# Antibody contacts on a DsrE/DsrF family protein

The target is an intracellular sulfur oxidation protein of the DsrE/DsrF family, from Sphingomonadales. Its site combines an arginine-bearing helix, a lysine-bearing loop, a proline-rich stretch near the N-terminus and the end of another helix.

Target sequence: MRILIAAIALGFAGASLAQTPAVPSNPTPKDIPGAMERPDPSLRYRILFDVSEPNADKTKPHQTLRRAAAMLNAMAANGVRPAAGDIAIVVHGAPDVNLLTDAAHQKRFGTPNPSRQLLEDLAKAGVSVRICGQSYLGHGYARDELHPAVQLDLMAMTTIANLMARGYGVVRDD

The binder is an antibody Fv with a heavy chain (HC) and a light chain (LC).

Starting design: VH: EVKLEESGGGLVQPGGSMKLSCVASGFTKKDYVVNWVRQSPEKGLEWVAEIDIDEYFEVTYYAESVKGRFTISSDKSKRSVYLQMNNLRAEDTGIYFCSLTILDLDYWGQGTLVTVSS VL: QAVVTQESALTTSPGETVTLTCRSSTGAGISSLFVNWVQEKPDHLFTGLIGGGNNRVPGVPARFSGSLIGDKAALTITGAQTDDEAIYFCALSFPDGRVFGGGTKLTVL

Structure prediction before any mutation:
């Protein structure tokens, strides 16, 4: 009783200090009591998301942006906050539209960008968002149509290769 | 082929409660959206609630007319979505459909009738 | 809240092309990405027809197509058949919900 109550209470006190989500606008995954593998505060996480799938639902933020935010929120709930730039999202191909400004998205598709707020929130959380210059400019988008939080890179493949050479692990969210 | 089956409708008095169920099958996607939509002669088709199901989380939305009274939830292991309806009013009477959206395409169930009457 | 407006009724004949329209009260920003079309037959049998991006739901005949005409969404039936007699609804999707039109009763004589 005391150990379980104390662990729950100490967990609440510790979790209360760490309960602030890294990306408050996105849900935190439900906790799994007794889960064996958890985010580990002793590790340095360097993770890149390789994103080329189209939106699953065009009225919502892109699913990989939402899942990256969910990962950050699960990490925060377990006392882990990656350093700025240690989490990267590299976008190329069909999902490039998720990185446009609201004005550009409105002009081309008749609506504001459903991903805009989440993109800004991820950037505020220290996520490095990159776009492939080959695919972005190849679609005919102008440089001033790109959201200013996004870094325009030469080519997604070389960005990914550089990040892997710097010790980043690759996550594919398919 | 995608199939949806609603259940749980019936007759209930004003102020009462009822829980609707929707079982969805015939698809393999782990991310999808389920809506509850009701039809009445007075209002036609009216959107009620949505659950946006992702592999790692869910997001719910409600029409203003039902906020605070209705709760949408899911059991992913059973491919089921529920609508808990509390403090029911006469204007909640209608045929309730669940509608599944996968890759922006909608699939509809056959509906379950809810009658709120003294 | 947006109001979605449709023709209340239209009449056509077998083999003719008929177009149903769907307009938002906001007037701007209707995008095929966010418009869905659904058919109602007796008794309360709803079938999705056209989804976002004007894509047909699997099994829907090719005579049904979606498009934009000015600031309206449009459902076109090319070569209408007698069993196309039904009520047709459009739905406009927002991030936090949907708004349905009042429906168009299509009569095929």
């Amino acid at each position: 009783m005391r150990i379980l109550i104390a662990a729950i209470a100490l967990g609440f006190a510790g979790a209360s200090l760490a309960q602030t989500p890294a990306v408050p606008s996105n849900p935190t995954p439900k906790d799994i009591p007794g889960a064996m593998e958890r985010p580990d505060p002793s590790l340095r996480y360097r993770i890149l998301f390789d994103v080329s799938e189209p939106n699953a639902d065009k009225t919502k933020p892109h699913q990989t942006l939402r899942r990256a935010a969910a990962m950050l929120n699960a990490m925060a709930a377990n006392g882990v906050r990656p350093a700025a730039g240690d989490i990267a999202i590299v976008v190329h191909g069909a999902p490039d539209v998720n990185l446009l400004t609201d004005a550009a998205h409105q002009k081309r598709f008749g609506t504001p960008n459903p991903s805009r707020q989440l993109l800004e929130d991820l950037a505020k959380a220290g996520v490095s968002v990159r776009i492939c210059g080959q695919s972005y400019l190849g679609h005919g988008y102008a440089r001033d149509e790109l959201h200013p939080a996004v870094q325009l890179d030469l080519m997604a493949m070389t960005t990914i290769a550089n990040l892997m050479a710097r010790g980043y692990g690759v996550v594919r969210d398919d | 082929e995608v199939k949806l089956e609603e259940s749980g409708g019936g007759l209930v008095q004003p102020g009462g409660s009822m829980k609707l169920s929707c079982v969805a099958s015939g698809f393999t996607k782990k991310d999808y959206v389920v809506n509850w939509v009701r039809q009445s002669p007075e209002k036609g088709l009216e959107w009620v609630a949505e659950i946006d199901i992702d592999e790692y989380f869910e997001v719910t939305y409600y029409a203003e007319s039902v906020k605070g009274r209705f709760t949408i939830s899911s059991d992913k292991s059973k491919r089921s979505v529920y609508l808990q309806m509390n403090n029911l009013r006469a204007e909640d009477t209608g045929i309730y459909f669940c509608s599944l959206t996968i890759l922006d395409l909608d699939y509809w169930g056959q509906g379950t009738l809810v009658t709120v009457s003294s | 809240q947006a109001v979605v407006t449709q023709e209340s009724a239209l009449t056509t004949s077998p083999g003719e092309t008929v177009t149903l329209t769907c307009r938002s009260s906001t007037g701007a920003g209707i995008s095929s990405l966010f418009v869905n079309w659904v058919q109602e037959k007796p008794d309360h049998l709803f079938t999705g027809l056209i989804g976002g991006g004007n894509n047909r739901v699997p099994g829907v005949p090719a005579r049904f197509s979606g498009s934009l005409i000015g600031d309206k969404a449009a459902l076109t039936i090319t070569g209408a058949q007698t069993d196309d007699e039904a009520i047709y609804f459009c739905a406009l999707s927002f991030p936090d919900g949907r708004v349905f039109g009042g429906g168009t009763k299509l009569t095929v004589l």

Numbering is sequential along each chain. Binder residues carry HC or LC, and unprefixed residues belong to the target. All structures and binding effects here are computed, not measured. Each variant is made from, and compared with, the running best, initially the starting design.

## CDR-H2 and the surrounding loops

Problem 1. Does HC F57M + HC D104R + LC S31Y + LC F34D sacrifice predicted binding strength?

Solution. Yes, a great deal is sacrificed, and the variant cannot be placed reliably on the target. Originally, HC F57 rests against P27, R66 and A70, HC D104 forms a salt bridge with K58, LC S31 hydrogen-bonds to the F109 backbone, and LC F34 lies against K58, T59 and T111. Removing two rings and reversing a charge beside K58 could all hurt, but their effects cannot be separated.

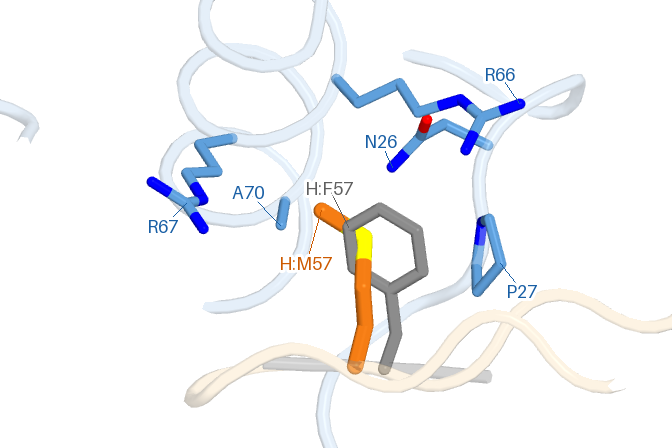
HC F57M near target P27, R66 and A70, with the old side chain gray, the new one orange and target residues blue. In every panel, a dashed line is a polar contact in that particular model; the description keeps to bonds found in a majority of the models.

Problem 2. How would you describe the predicted impact of HC F57D on binding?

Solution. Strongly negative, most likely, with no dependable binding geometry. Aspartate might seem a good partner for R66, but it probably cannot replace the broad nonpolar face that phenylalanine offers P27 and A70.

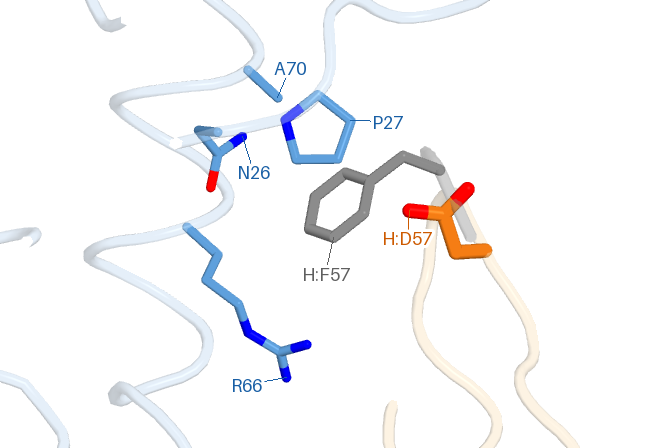
HC F57D with target N26, P27, R66 and A70.

Problem 3. What does HC V59A do to the modelled strength of the complex?

Solution. It weakens it greatly, leaving the docking uncertain. HC V59 in CDR-H2 sits against P27, and alanine may be too short to reach it. That small contact does not obviously explain so large a loss.

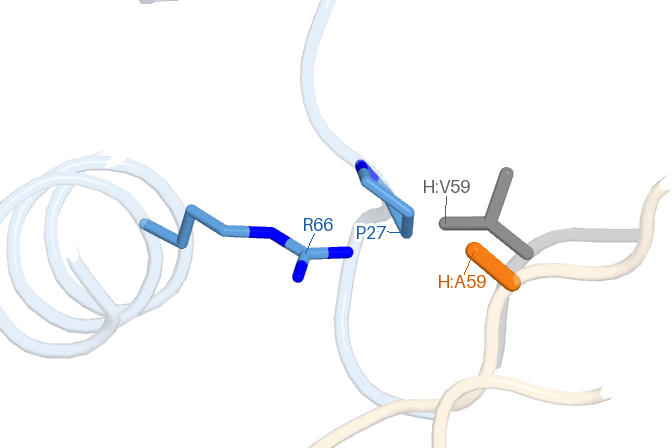
HC V59A with target P27 and R66.

Problem 4. Is HC D31S + HC Y56V + HC F57V + LC S93T a neutral change for predicted binding?

Solution. No, it is highly detrimental, and no trustworthy complex emerges. HC D31 in CDR-H1 pairs with R67, and HC Y56 leans on the same arginine, while LC S93 only grazes T59. Losing that charge and both CDR-H2 rings plausibly strips away the grip on the helix, though no single mutation can be blamed.

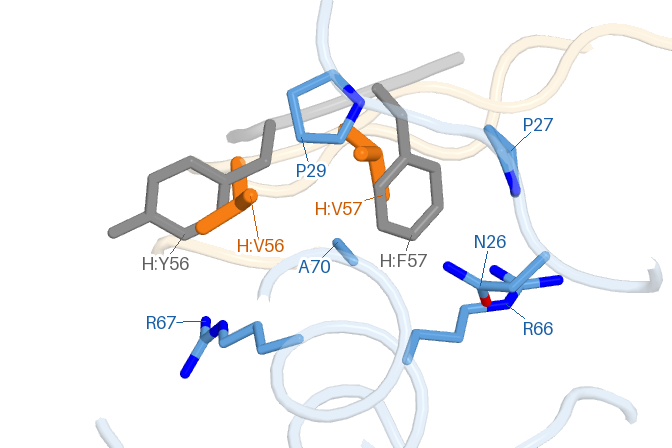
HC F57V and HC Y56V with target P27, R66, R67 and A70.

Problem 5. Is HC V33F + HC F57H + HC L103S + HC D104S expected to keep, gain or lose binding?

Solution. It is likely to lose much of it, and its position on the target is unresolved. HC V33 and HC L103 only brush D57 and A56, respectively. The likelier costs are a more polar ring beside P27 and the removal of the acid that pairs with K58.

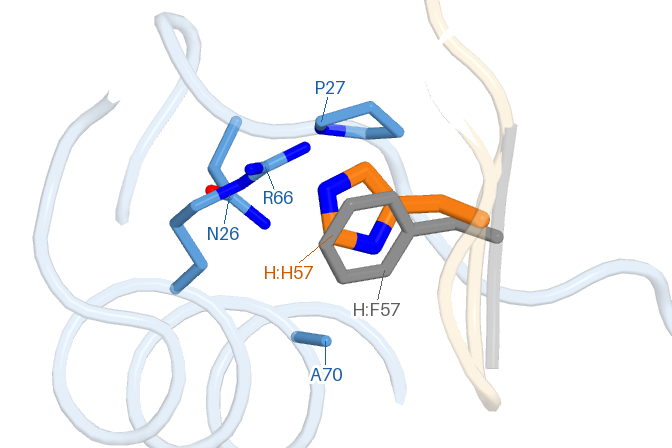
HC F57H laid onto the earlier design's pose, with target N26, P27, R66 and A70.

Problem 6. What would you expect from HC D52Y + HC E55D + LC G29K + LC L33F?

Solution. Expect much weaker binding, with no reliable fit. HC D52 lies against K60 and forms a salt bridge with R66, which tyrosine cannot do. LC L33 nestles against K58 and F109, where a rigid ring might fit poorly. HC E55 and LC G29 hardly reach the target. Which mutation matters most is unclear.

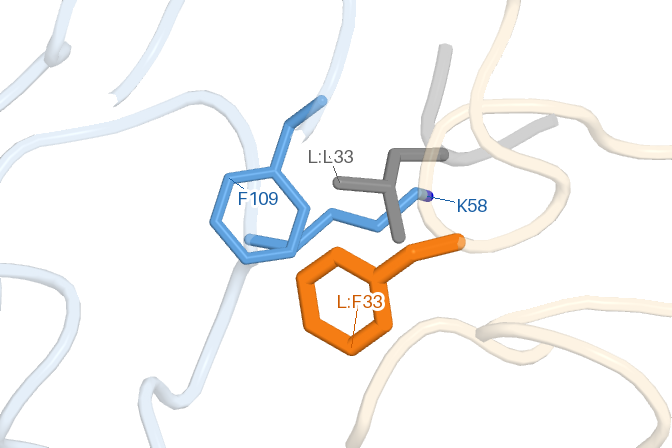
LC L33F with target K58 and F109.

Problem 7. Does HC Y56N sacrifice predicted binding strength?

Solution. Yes, strength is sacrificed. Tyrosine lies against R67, whereas asparagine only skims R67 and P29. An aromatic face suits arginine's flat, charged tip, and a short amide probably covers too little of it.

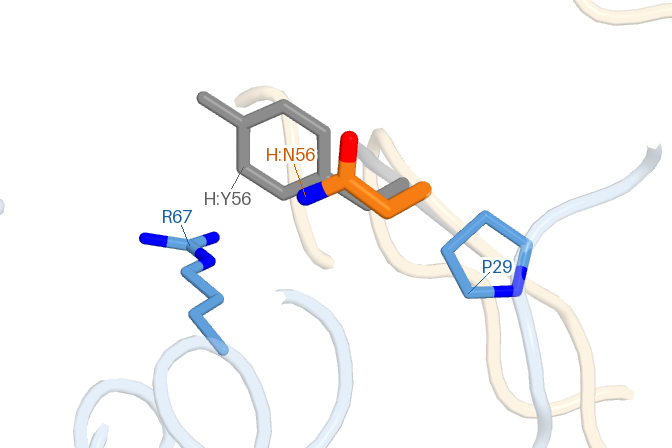
HC Y56N with target P29 and R67.

Problem 8. How would you describe the predicted impact of HC V33N + HC Y56D + HC F57M + LC P95F?

Solution. Very negative, most likely, and the binder has no well-defined placement. Both CDR-H2 rings go, which may be explanation enough. However, the variant also alters HC V33 near D57 and LC P95, whose backbone hydrogen-bonds to K60. The starting design remains the running best.

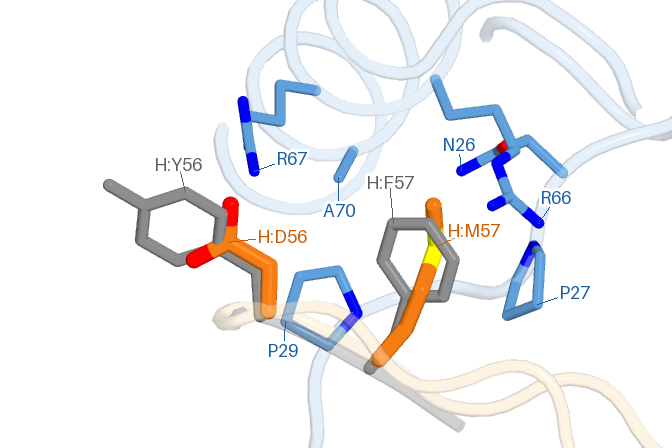
HC F57M and HC Y56D with target P27, R66, R67 and A70.

## The P54–K60 loop and its neighbours

Problem 9. What does HC L103M do to the modelled strength of the complex?

Solution. It strengthens it. Leucine at this CDR-H3 position hardly reaches A56, but methionine settles against it. The longer, unbranched side chain probably follows the loop's surface more closely. This variant becomes the running best.

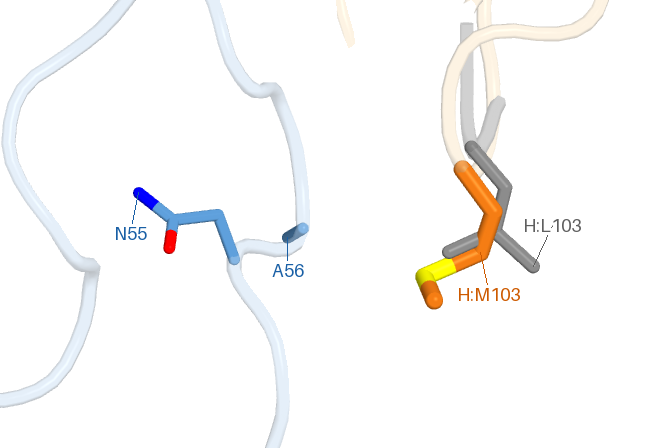
HC L103M with target N55 and A56.

Problem 10. Is HC D54P + LC G29L + LC F34Y + LC P95T neutral for predicted binding?

Solution. No, it is beneficial. LC Y34 keeps the ring's contacts with K58, T59 and T111, and adds a hydroxyl capable of hydrogen bonding. LC T95 in CDR-L3 retains the backbone bond to K60 and gains a hydrogen bond to the T59 backbone. LC position 29 makes no lasting contact before or after.

HC P54 gives up the aspartate's packing and salt bridge with R67 and only grazes R66, but HC E55 now pairs with R67. HC D31 gains contact with Q63, and HC F57 with N26. Meanwhile, HC V59 leaves P27 and LC S31 loses its hydrogen bond to F109. No one mutation can take the credit, and all four pass into the running best.

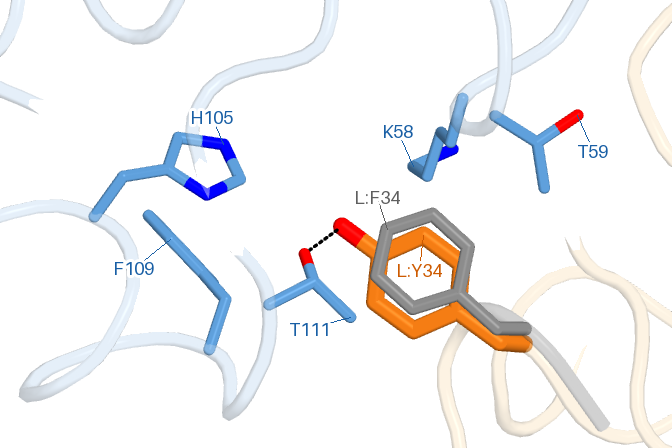
LC F34Y with target K58, T59, F109 and T111.

## Around R67 and D57

Problem 11. Is HC Y56V expected to keep, gain or lose binding?

Solution. It is likely to lose a great deal. Tyrosine now covers both R67 and A70, while valine merely brushes P29 and A70. Since asparagine also does poorly, the position seems to need a large ring, and nonpolar character alone is not enough.

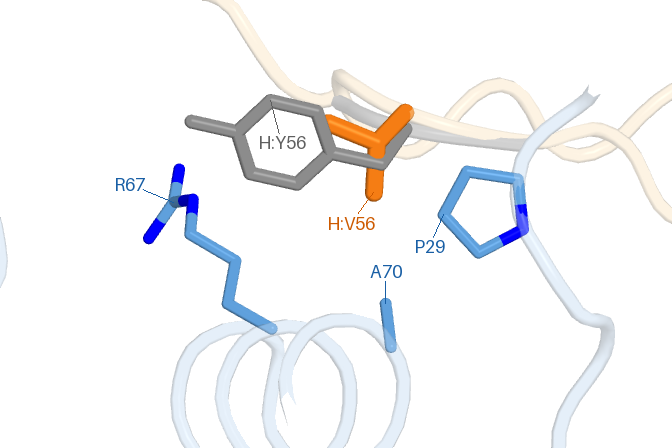
HC Y56V with target P29, R67 and A70.

Problem 12. What would you expect from HC D104P?

Solution. Expect much weaker binding. Despite sitting near the like charge of D57, HC D104 holds K58 through a salt bridge, packing and a hydrogen bond to its backbone. Proline keeps none of this and may also distort CDR-H3. A new contact between HC M103 and D57 does not make up the loss.

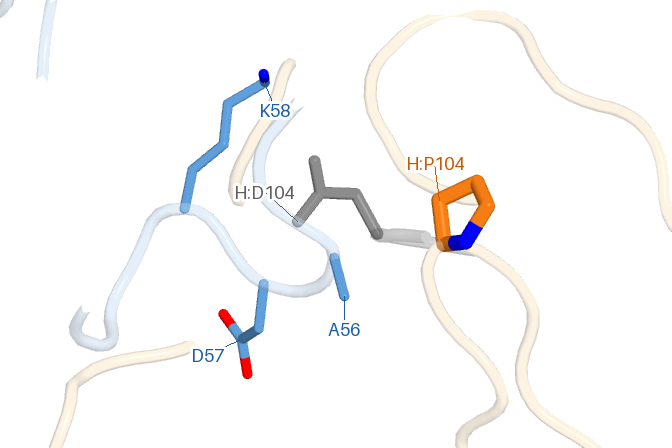
HC D104P with target A56, D57 and K58.

Problem 13. Does HC V33L sacrifice predicted binding strength?

Solution. No, strength improves. Valine in CDR-H1 scarcely meets D57, whereas leucine rests against it, and HC M103 gains contact with P54. The extra carbon probably fills a gap beside the loop. This variant becomes the running best.

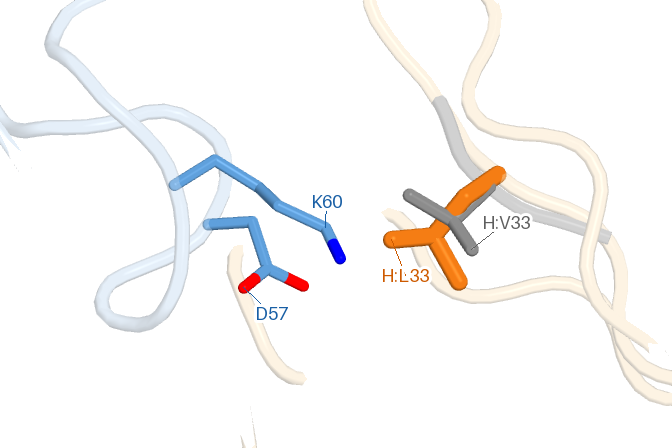
HC V33L with target D57 and K60.

## The P27 and F109 patches

Problem 14. How would you describe the predicted impact of HC F57H?

Solution. Strongly negative, most likely. Phenylalanine spans N26, P27, R66 and A70, but histidine retains only P27. New contacts from HC L33 to K60, HC P54 to R66 and HC Y56 to A70 do not compensate. The smaller, more polar ring appears unable to bridge loop and helix.

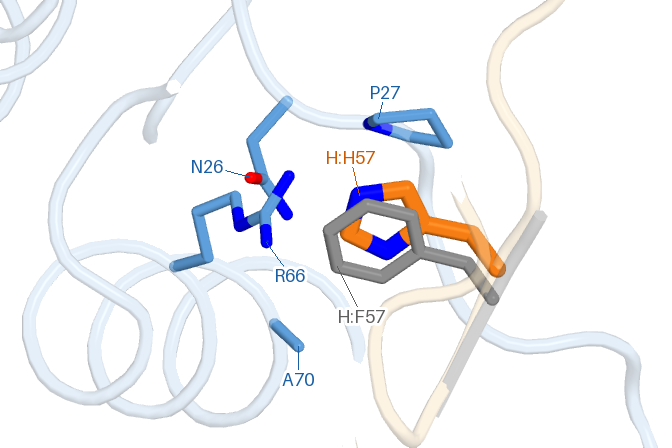
HC F57H with target N26, P27, R66 and A70.

Problem 15. What does HC M103H + LC L33W + LC Y34N + LC T95H do to the modelled strength of the complex?

Solution. It weakens it. LC W33 keeps K58 and F109 and adds H105, but the other positions lose ground. LC N34 only skims T59 and T111, giving up tyrosine's packing and its hydrogen bond to T111. HC H103 keeps its packing and backbone bond with A56 but loses P54. LC H95 keeps the K60 bond but loses the one to T59. These losses may mask any benefit from tryptophan.

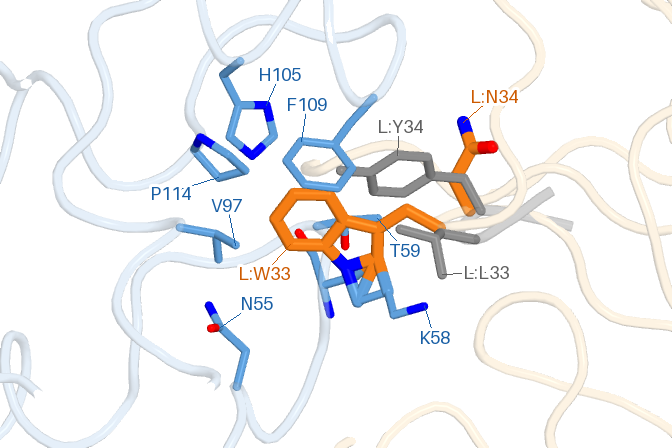
LC L33W and LC Y34N with target K58, T59, H105 and F109.

Problem 16. Is HC F57L neutral for predicted binding?

Solution. No, it is highly detrimental. Like histidine, leucine holds on to P27 but loses N26, R66 and A70. Together with the aspartate result, this suggests that the position needs a side chain that is broad and flat as well as nonpolar.

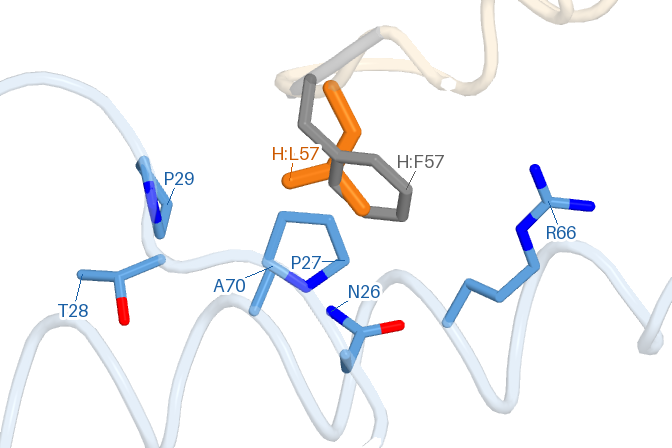
HC F57L with target N26, P27, R66 and A70.

## What this target wants

The overall best is the variant from Problem 13, carrying HC V33L + HC D54P + HC L103M + LC G29L + LC F34Y + LC P95T. Its predicted binding is far better than the starting design's, and its interface is modelled with confidence.

Final design: VH: EVKLEESGGGLVQPGGSMKLSCVASGFTKKDYLVNWVRQSPEKGLEWVAEIDIPEYFEVTYYAESVKGRFTISSDKSKRSVYLQMNNLRAEDTGIYFCSLTIMDLDYWGQGTLVTVSS VL: QAVVTQESALTTSPGETVTLTCRSSTGALISSLYVNWVQEKPDHLFTGLIGGGNNRVPGVPARFSGSLIGDKAALTITGAQTDDEAIYFCALSFTDGRVFGGGTKLTVL

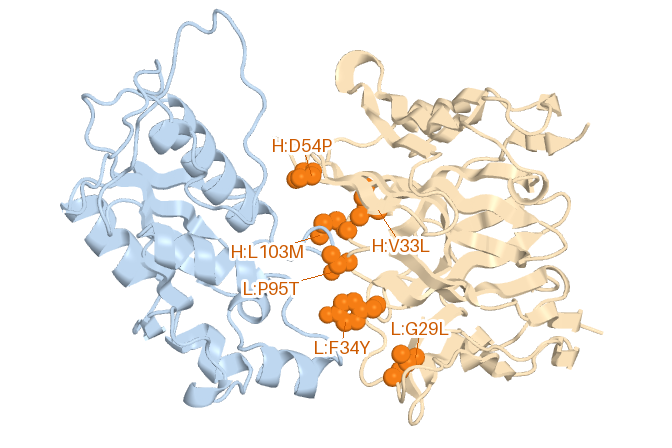
The final complex, with the target pale blue, the binder pale orange and side chains that differ from the start as orange spheres.

The predictions favor aromatic rings in CDR-H2: HC F57 between P27 and the helix, and HC Y56 against R67. They also favor acids facing the target's basic residues, most clearly HC D104 at K58. The final model further pairs HC D31 and HC E55 with R67, HC D52 with R66 and HC E50 with K60, although these are not tested singly.

Along the P54–K60 loop, the predictions favor somewhat longer nonpolar side chains, namely HC L33 and HC M103. On the light chain, LC L33 covers K58 and F109, while LC Y34 and LC T95 offer hydroxyls to T111 and the T59 backbone. Support for those two comes only from combined mutations.

The predictions argue against shrinking either CDR-H2 ring or putting proline in place of HC D104. They also disfavor trimming HC V59 to alanine, at least in the starting design.